User: This site on an antibiotic biosynthesis monooxygenase from a Polyangiaceae bacterium poses a mixed chemical problem. Greasy helical surfaces need nonpolar cover, yet arginine, histidine and glutamate sit among them and need polar or charged partners. The binder is a nanobody, with each chain numbered sequentially from its first residue.

Target sequence: MIEIQVVAKFAIKDGNLDEFKRVANEAMAIVREKEAGTLAYDWYFDDENTTCVVIQRYSSPAALLHHIRHVSGHLAELSKLASRSIEVYGIIPPELAEIIAPFGAKIFVPQLWLERQAV
Starting nanobody: QVQLVESGGGSAQPGGSLRLSCAVSGSIFDIVLRGWFRQAPGKQRELVARIFVDNGYRNYADSVKGRFTISRDNGWNTVYLQSNSLKPEDSAVYYCNVYLYTSEGSPITAYWGQGTQVTVSS

Computed backbone of the complex, before any changes:
Amino acid sequence: MIEIQVVAKFAIKDGNLDEFKRVANEAMAIVREKEAGTLAYDWYFDDENTTCVVIQRYSSPAALLHHIRHVSGHLAELSKLASRSIEVYGIIPPELAEIIAPFGAKIFVPQLWLERQAV
Amino acid sequence: QVQLVESGGGSAQPGGSLRLSCAVSGSIFDIVLRGWFRQAPGKQRELVARIFVDNGYRNYADSVKGRFTISRDNGWNTVYLQSNSLKPEDSAVYYCNVYLYTSEGSPITAYWGQGTQVTVSS
């Protein structure tokens, strides 16, 4: 019903780039195979390959839950390889907020948005 | 409908152990996540440990890593928290919980037990 956007930022620890990319590729493979509700899962690296930003869009709170259910172990592995921050944008049911809190997610609620009608 | 009953709380000395149990009645097939939280007086409720039903992945609070272990029976009727090397700061009311999700478009629903007291002497 209401889309959820997530921005995850990783500062990759020295020497961990290859393992970070391996885990990222495993998570992407799962998303491609199993997650029709993950509408965007885009991984960006800076020129030095020291910072990675992941731009994510989920069709619903349930889609975000499904993603967490699939990749919770990968998320833990990435947090050993990099320091991270997570920002979640949208209206988050209290139960999902409890589920994402251990990841250190900061939740931002919509106030103003642009909406264009399809023609 | 799901009901949860905790047991196994009580008193322990520092360095001791307790095993908490959470029996689940009702439909277990829609449960996606099982957890243990605790709340000490004057503090907010905090996650202690959880287990994802689909893949068995476990999370632990940093304060209990290496000391506490979440586990379950083969049928997912009971979830356990083996609490070793107990410290006075582990004293709290411990609550088990589950999260349910049935289908696309339905809400995520949580159920909580009544709580069981753990007291570690100082």

What holds the starting complex together?

Expert: No binding has been measured here: the structures and every effect on affinity are a model's predictions. In the starting model, binder Y101 and I108 cover target L65, while binder F52 lies against target I68 and S72. Binder D54 forms a salt bridge with target R69. Binder R50 and Y99 contact target I99, and each also makes a hydrogen bond.

User: Take Y99H in CDR3 as the first candidate. Does histidine serve as well as tyrosine?

Expert: Y99H is a much poorer predicted binder, so the start remains the current lead. Binder Y99 packs against target E95 and I99 and hydrogen-bonds to target E98. With H99, the model settles on no reliable placement. A likely reason is that histidine's smaller, more polar ring covers I99 less well.

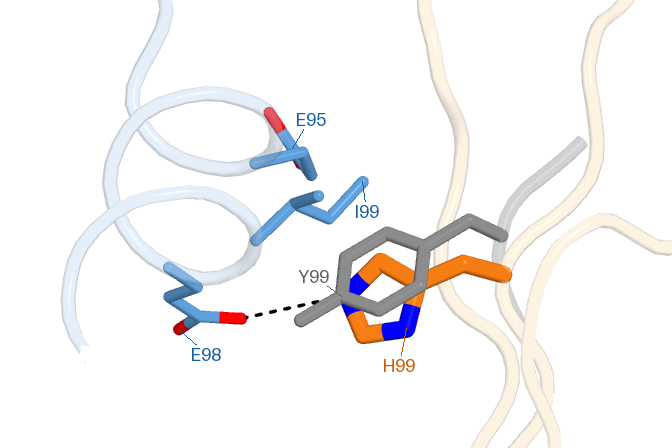
Y99H near target E95, E98 and I99, with the old side chain gray, the new one orange and the target's residues blue. The close-ups each come from a single predicted structure, whose polar contacts are dashed; the discussion ignores those that don't recur across predictions.

User: Next comes N55D + Y101V, one edit in CDR2 and one in CDR3. How does the pair fare?

Expert: Computed binding goes down sharply, and the current lead stays. Binder N55 hydrogen-bonds to the backbone of target R69; binder Y101 packs on target A62, L65 and H66. Neither replacement has a dependable modelled contact. Valine offers less surface than tyrosine, which may contribute, but the pair doesn't show which edit does the harm.

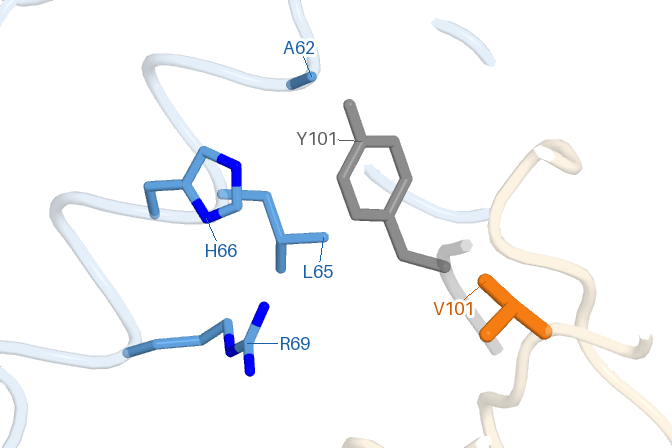
Y101V laid onto the earlier design's pose, near target A62, L65, H66 and R69.

User: What about L33F + F52M, which adds an aromatic ring in CDR1 and removes one in CDR2?

Expert: The calculation strongly disfavors this candidate, leaving the lead unchanged. Binder L33 packs on target I99, and F52 on target I68 and S72. No trustworthy arrangement emerges for F33 or M52. The larger F33 may crowd its surroundings, though the loss can't be assigned to either edit.

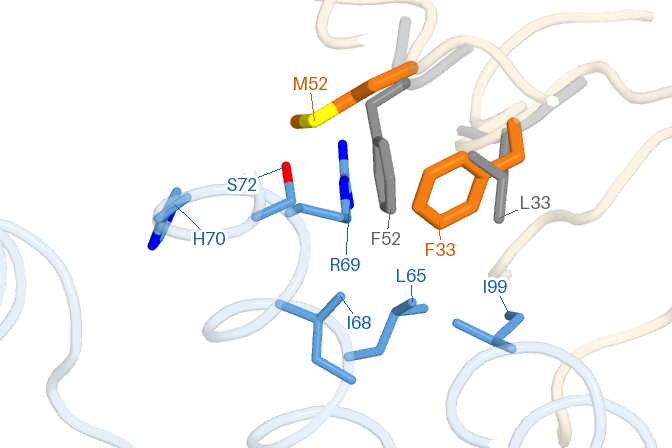
L33F and F52M laid onto the earlier design's pose, near target L65, I68, R69, H70, S72 and I99.

User: Try V32A + I108H. One shortens a nonpolar side chain; the other brings in a polar ring.

Expert: Together they are expected to reduce affinity greatly, so the start is still the lead. Binder V32 touches target R69, while I108 packs against target L65, E95 and L96. The variant's interface is not confidently resolved. Polar H108 plausibly suits the L65 and L96 surface less well than isoleucine, but V32A could also contribute.

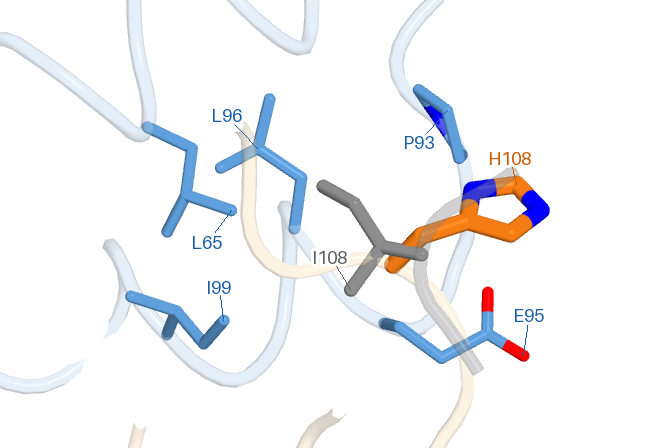
I108H laid onto the earlier design's pose, near target L65, P93, E95, L96 and I99.

User: The next candidate is D54G + N55Y. Can CDR2 exchange an acid for glycine and an amide for a large ring?

Expert: Predicted binding is greatly reduced, and the lead is retained. Binder D54 has a salt bridge with target R69, and N55 hydrogen-bonds to that arginine's backbone. Neither G54 nor Y55 has a contact the model can place with confidence. Glycine cannot replace aspartate's charge, a probable part of the problem; the effect of N55Y is not isolated.

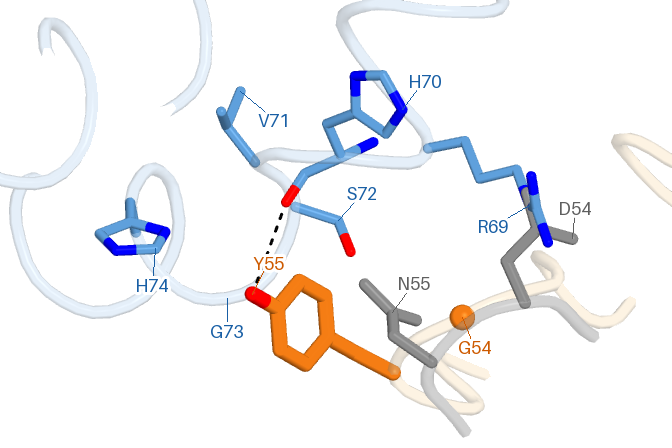
D54G and N55Y near target R69, H70, V71, S72, G73 and H74.

User: R50G + F52H also changes two CDR2 positions. What happens?

Expert: This is a far poorer predicted binder, and the lead doesn't change. Binder R50 hydrogen-bonds to the backbone of target I99 and packs on target P102; F52 covers target I68 and S72. The model finds no convincing pose for the pair. Glycine has no side chain to replace arginine's contacts, which may explain some of the loss, but F52H is a second possible cause.

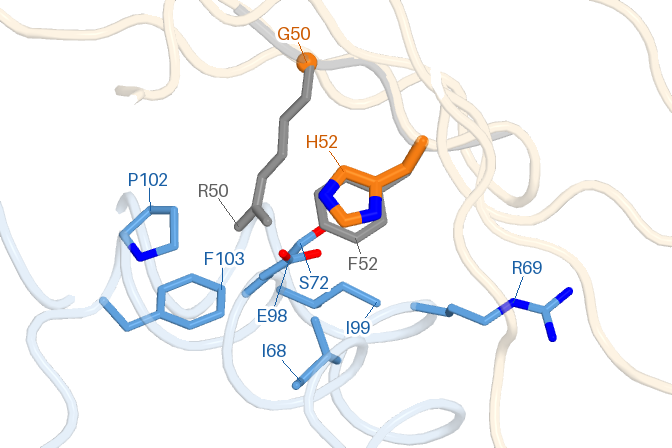
R50G and F52H laid onto the earlier design's pose, near target I68, R69, S72, E98, I99, P102 and F103.

User: Now A110R, which puts a long, positive side chain in CDR3.

Expert: Computed binding goes up by a large margin, and A110R becomes the current lead. Binder A110 makes only slight contact with target E95, whereas R110 forms a salt bridge with target E98. Opposite charges offer a natural explanation. Elsewhere, binder D30 gains a salt bridge with target R69, I31 gains a backbone hydrogen bond to R69, and V32 reaches target L65. Binder Y101 loses its contact with target A62.

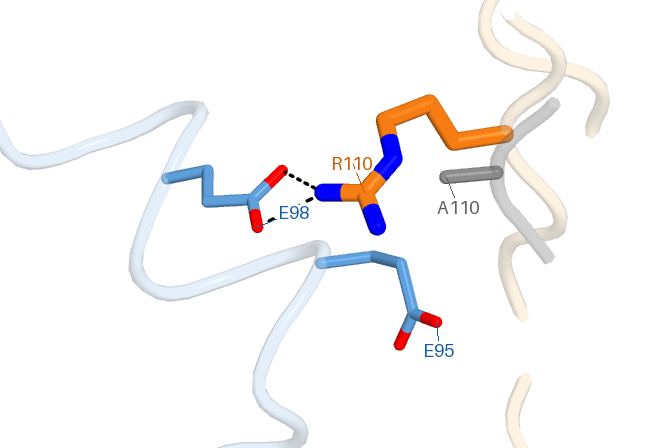
A110R near target E95 and E98.

User: Keeping R110, what does Y57D do in CDR2?

Expert: Y57D is strongly disfavored by the calculation, so the A110R design remains the lead. Binder Y57 packs on target S72, G73 and A76, but D57 has no reliably modelled contact there. The small, charged aspartate probably cannot replace the broad cover of a tyrosine ring.

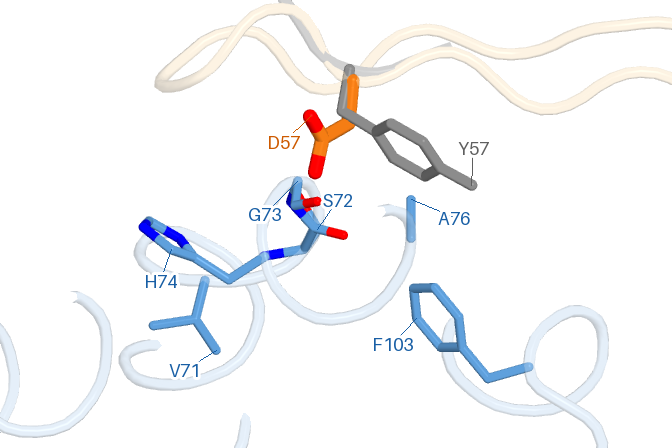
Y57D laid onto the earlier design's pose, near target V71, S72, G73, H74, A76 and F103.

User: Consider Y101R + R110A, which moves arginine from one CDR3 position to another.

Expert: The move is expected to reduce affinity greatly, and R110 stays in the lead. Binder Y101 packs on target L65 and H66, while R110 pairs with target E98. The model gives no firm position for R101 or A110. Removing R110 gives up its charge partner, and R101 would bring positive charge near target R69; either could matter, and the pair doesn't separate them.

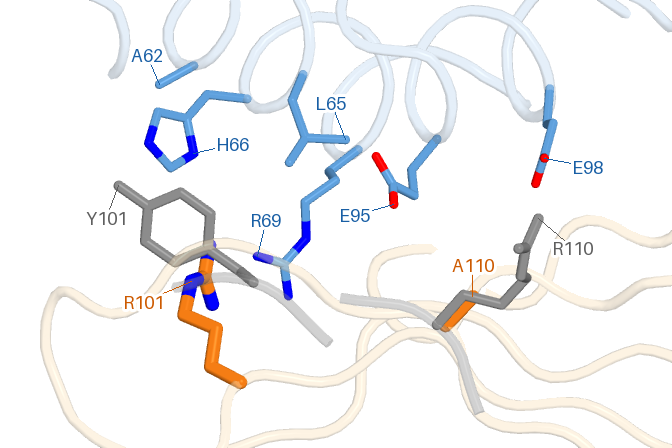
Y101R and R110A laid onto the earlier design's pose, near target A62, L65, H66, R69, E95 and E98.

User: F52V makes a single change in CDR2. Is a smaller nonpolar side chain enough?

Expert: F52V is a far poorer predicted binder, so F52 is kept. In the lead, binder F52 packs on target I68, S72 and F103. V52 yields no well-defined interface. Valine is nonpolar but much smaller and lacks the aromatic ring, so insufficient cover is a reasonable inference.

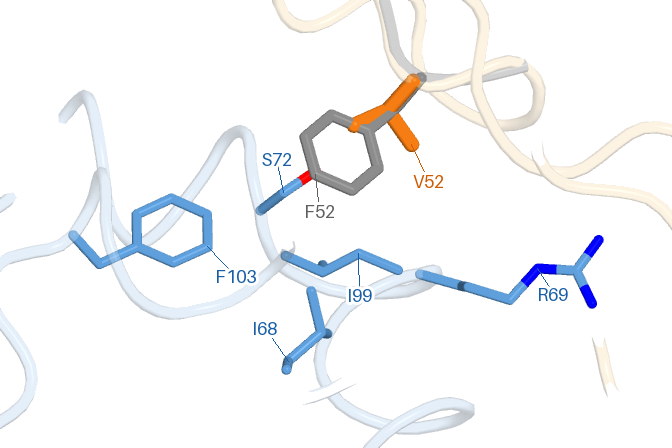
F52V laid onto the earlier design's pose, near target I68, R69, S72, I99 and F103.

User: Does adding I108L to that edit, as F52V + I108L, change the picture?

Expert: Predicted binding is again far below the lead, which stands. The lead's binder I108 packs on target L65, E95, L96 and I99, and F52 keeps the contacts just described. Neither V52 nor L108 gains a dependable position. F52V alone already carries a large predicted penalty, so this result says little about leucine at 108.

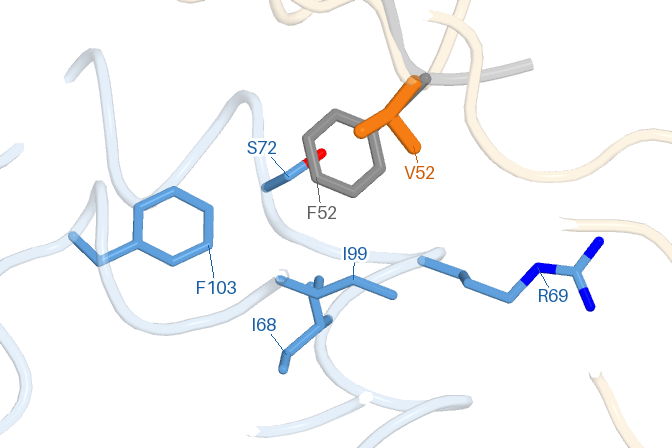
F52V, from the F52V + I108L candidate, laid onto the earlier design's pose near target I68, R69, S72, I99 and F103.

User: What of V32I + I108V, which lengthens one nonpolar side chain and shortens another?

Expert: The calculation favors this candidate plainly, and both edits enter the current lead. Binder I32 keeps V32's contacts with target L65 and R69. V108 keeps those with target L65, E95 and I99 but loses L96. Binder N55 also loses its hydrogen bond to the backbone of R69, and Y99 its packing on E95. These contacts don't explain the gain, nor can it be credited to one edit.

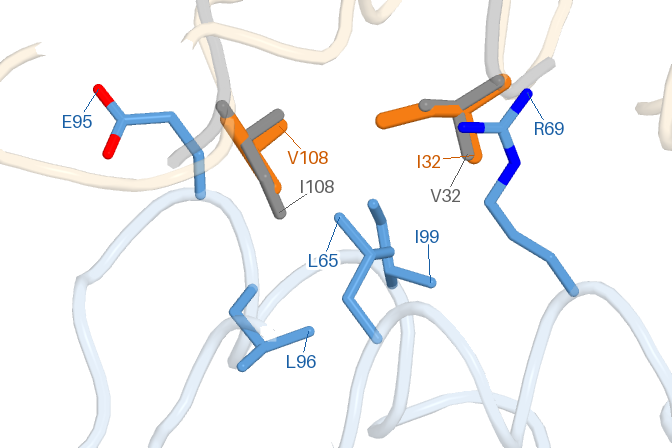
V32I and I108V near target L65, R69, E95, L96 and I99.

User: From there, try D30T + L33F in CDR1.

Expert: Computed binding falls heavily, and neither edit is carried forward. Binder D30 has a salt bridge with target R69; L33 packs on target I99. No persuasive binding arrangement is found for the pair. Threonine lacks the charge to replace D30's salt bridge, a likely cost, although L33F may also do harm.

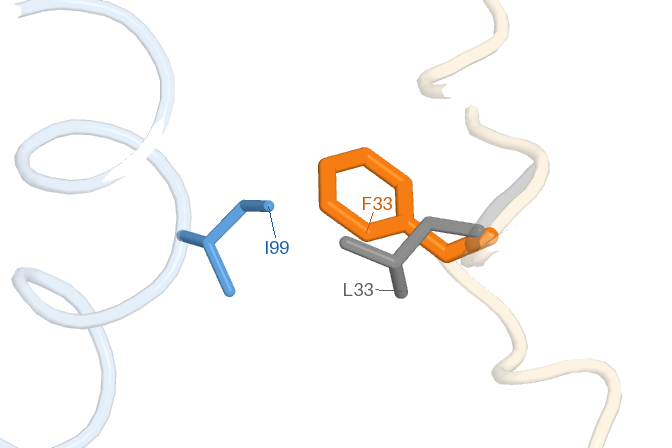
L33F laid onto the earlier design's pose, near target I99.

User: Y101E replaces a large aromatic side chain with an acid. How does it compare?

Expert: Y101E is a better predicted binder by a plain margin and becomes the lead. Binder Y101 packs on target L65 and H66. E101 still packs on L65, hydrogen-bonds to H66 and adds a salt bridge with target R69. Negative charge near that arginine probably helps. Binder I32 also gains contact with target I99.

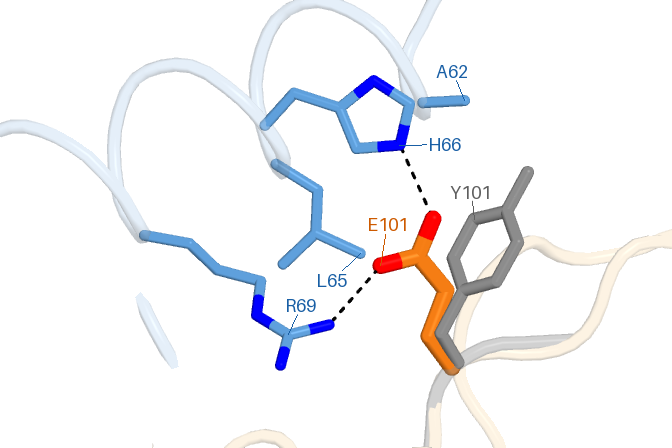
Y101E near target A62, L65, H66 and R69.

User: And P107D, another acid in CDR3?

Expert: Here predicted binding is reduced, plainly though not drastically, so P107 stays. Binder P107 packs on target P61, A62 and P93, whereas D107 keeps no lasting contact with the target. Charged aspartate is probably a poor match for that nonpolar patch. Binder V108 also loses its contact with target I99.

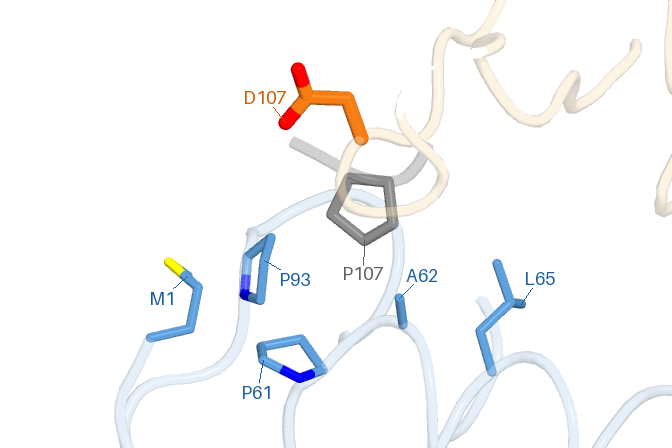
P107D near target M1, P61, A62, L65 and P93.

User: Would E101W do better by restoring an aromatic side chain at 101?

Expert: E101W is a poorer predicted binder by a plain margin, and E101 is retained. W101 packs on target L65 and H66, but E101's hydrogen bond to H66 and salt bridge with target R69 are gone. Tryptophan's size doesn't replace the lost charge, a plausible reason for the drop. Binder I32 also loses contact with target I99.

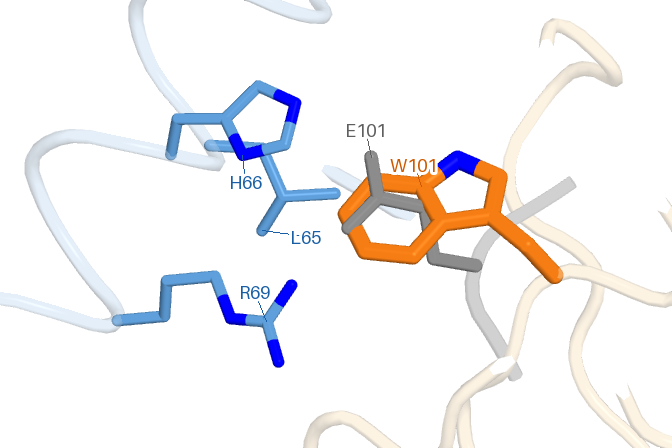
E101W near target L65, H66 and R69.

User: Which design finishes as the overall best?

Expert: The best is the lead carrying V32I + Y101E + I108V + A110R. Its computed binding is far better than the start's, and its modelled interface is confident.

Final nanobody: QVQLVESGGGSAQPGGSLRLSCAVSGSIFDIILRGWFRQAPGKQRELVARIFVDNGYRNYADSVKGRFTISRDNGWNTVYLQSNSLKPEDSAVYYCNVYLETSEGSPVTRYWGQGTQVTVSS

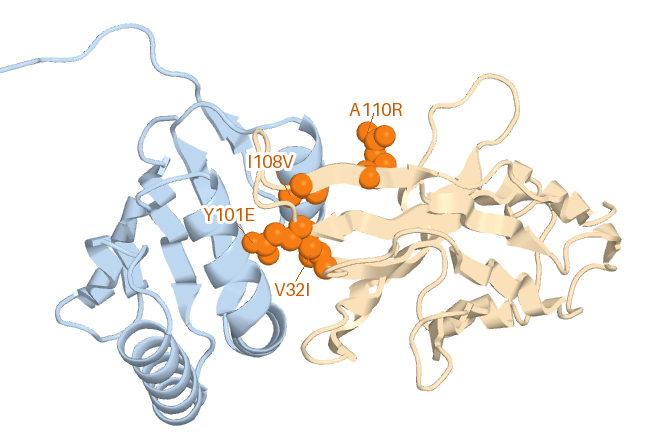
The whole final complex, with the target pale blue, the binder pale orange and the side chains that differ from the start shown as orange spheres.

User: What, then, does this target want from a binder?

Expert: The predictions favor nonpolar cover combined with well-placed charge. At binder 52, keep phenylalanine against target I68, S72 and F103: valine fails alone, and methionine and histidine fail within pairs. Tyrosine is favored at 57 over aspartate, and at 99 over histidine. Proline at 107 suits target P61, A62 and P93 better than aspartate.

For charge, R110 matches target E98, and E101 matches target R69 while still touching L65. At 101, tryptophan loses to glutamate; valine and arginine fail only in pairs, so their own effects are less certain. D30 and D54 also pair with R69. Keeping them is sensible, though their replacements were tested only alongside other edits.

Small or medium nonpolar side chains fit 32 and 108, where I32 and V108 succeed together. L33 and R50 are worth keeping, but the evidence against F33 and G50 also comes from pairs. Avoid trimming the aromatic cover, putting acid on the proline-rich patch, or giving up a charge partner. An acid is predicted to help at 101 and hurt at 57 and 107, so its surroundings matter more than charge alone.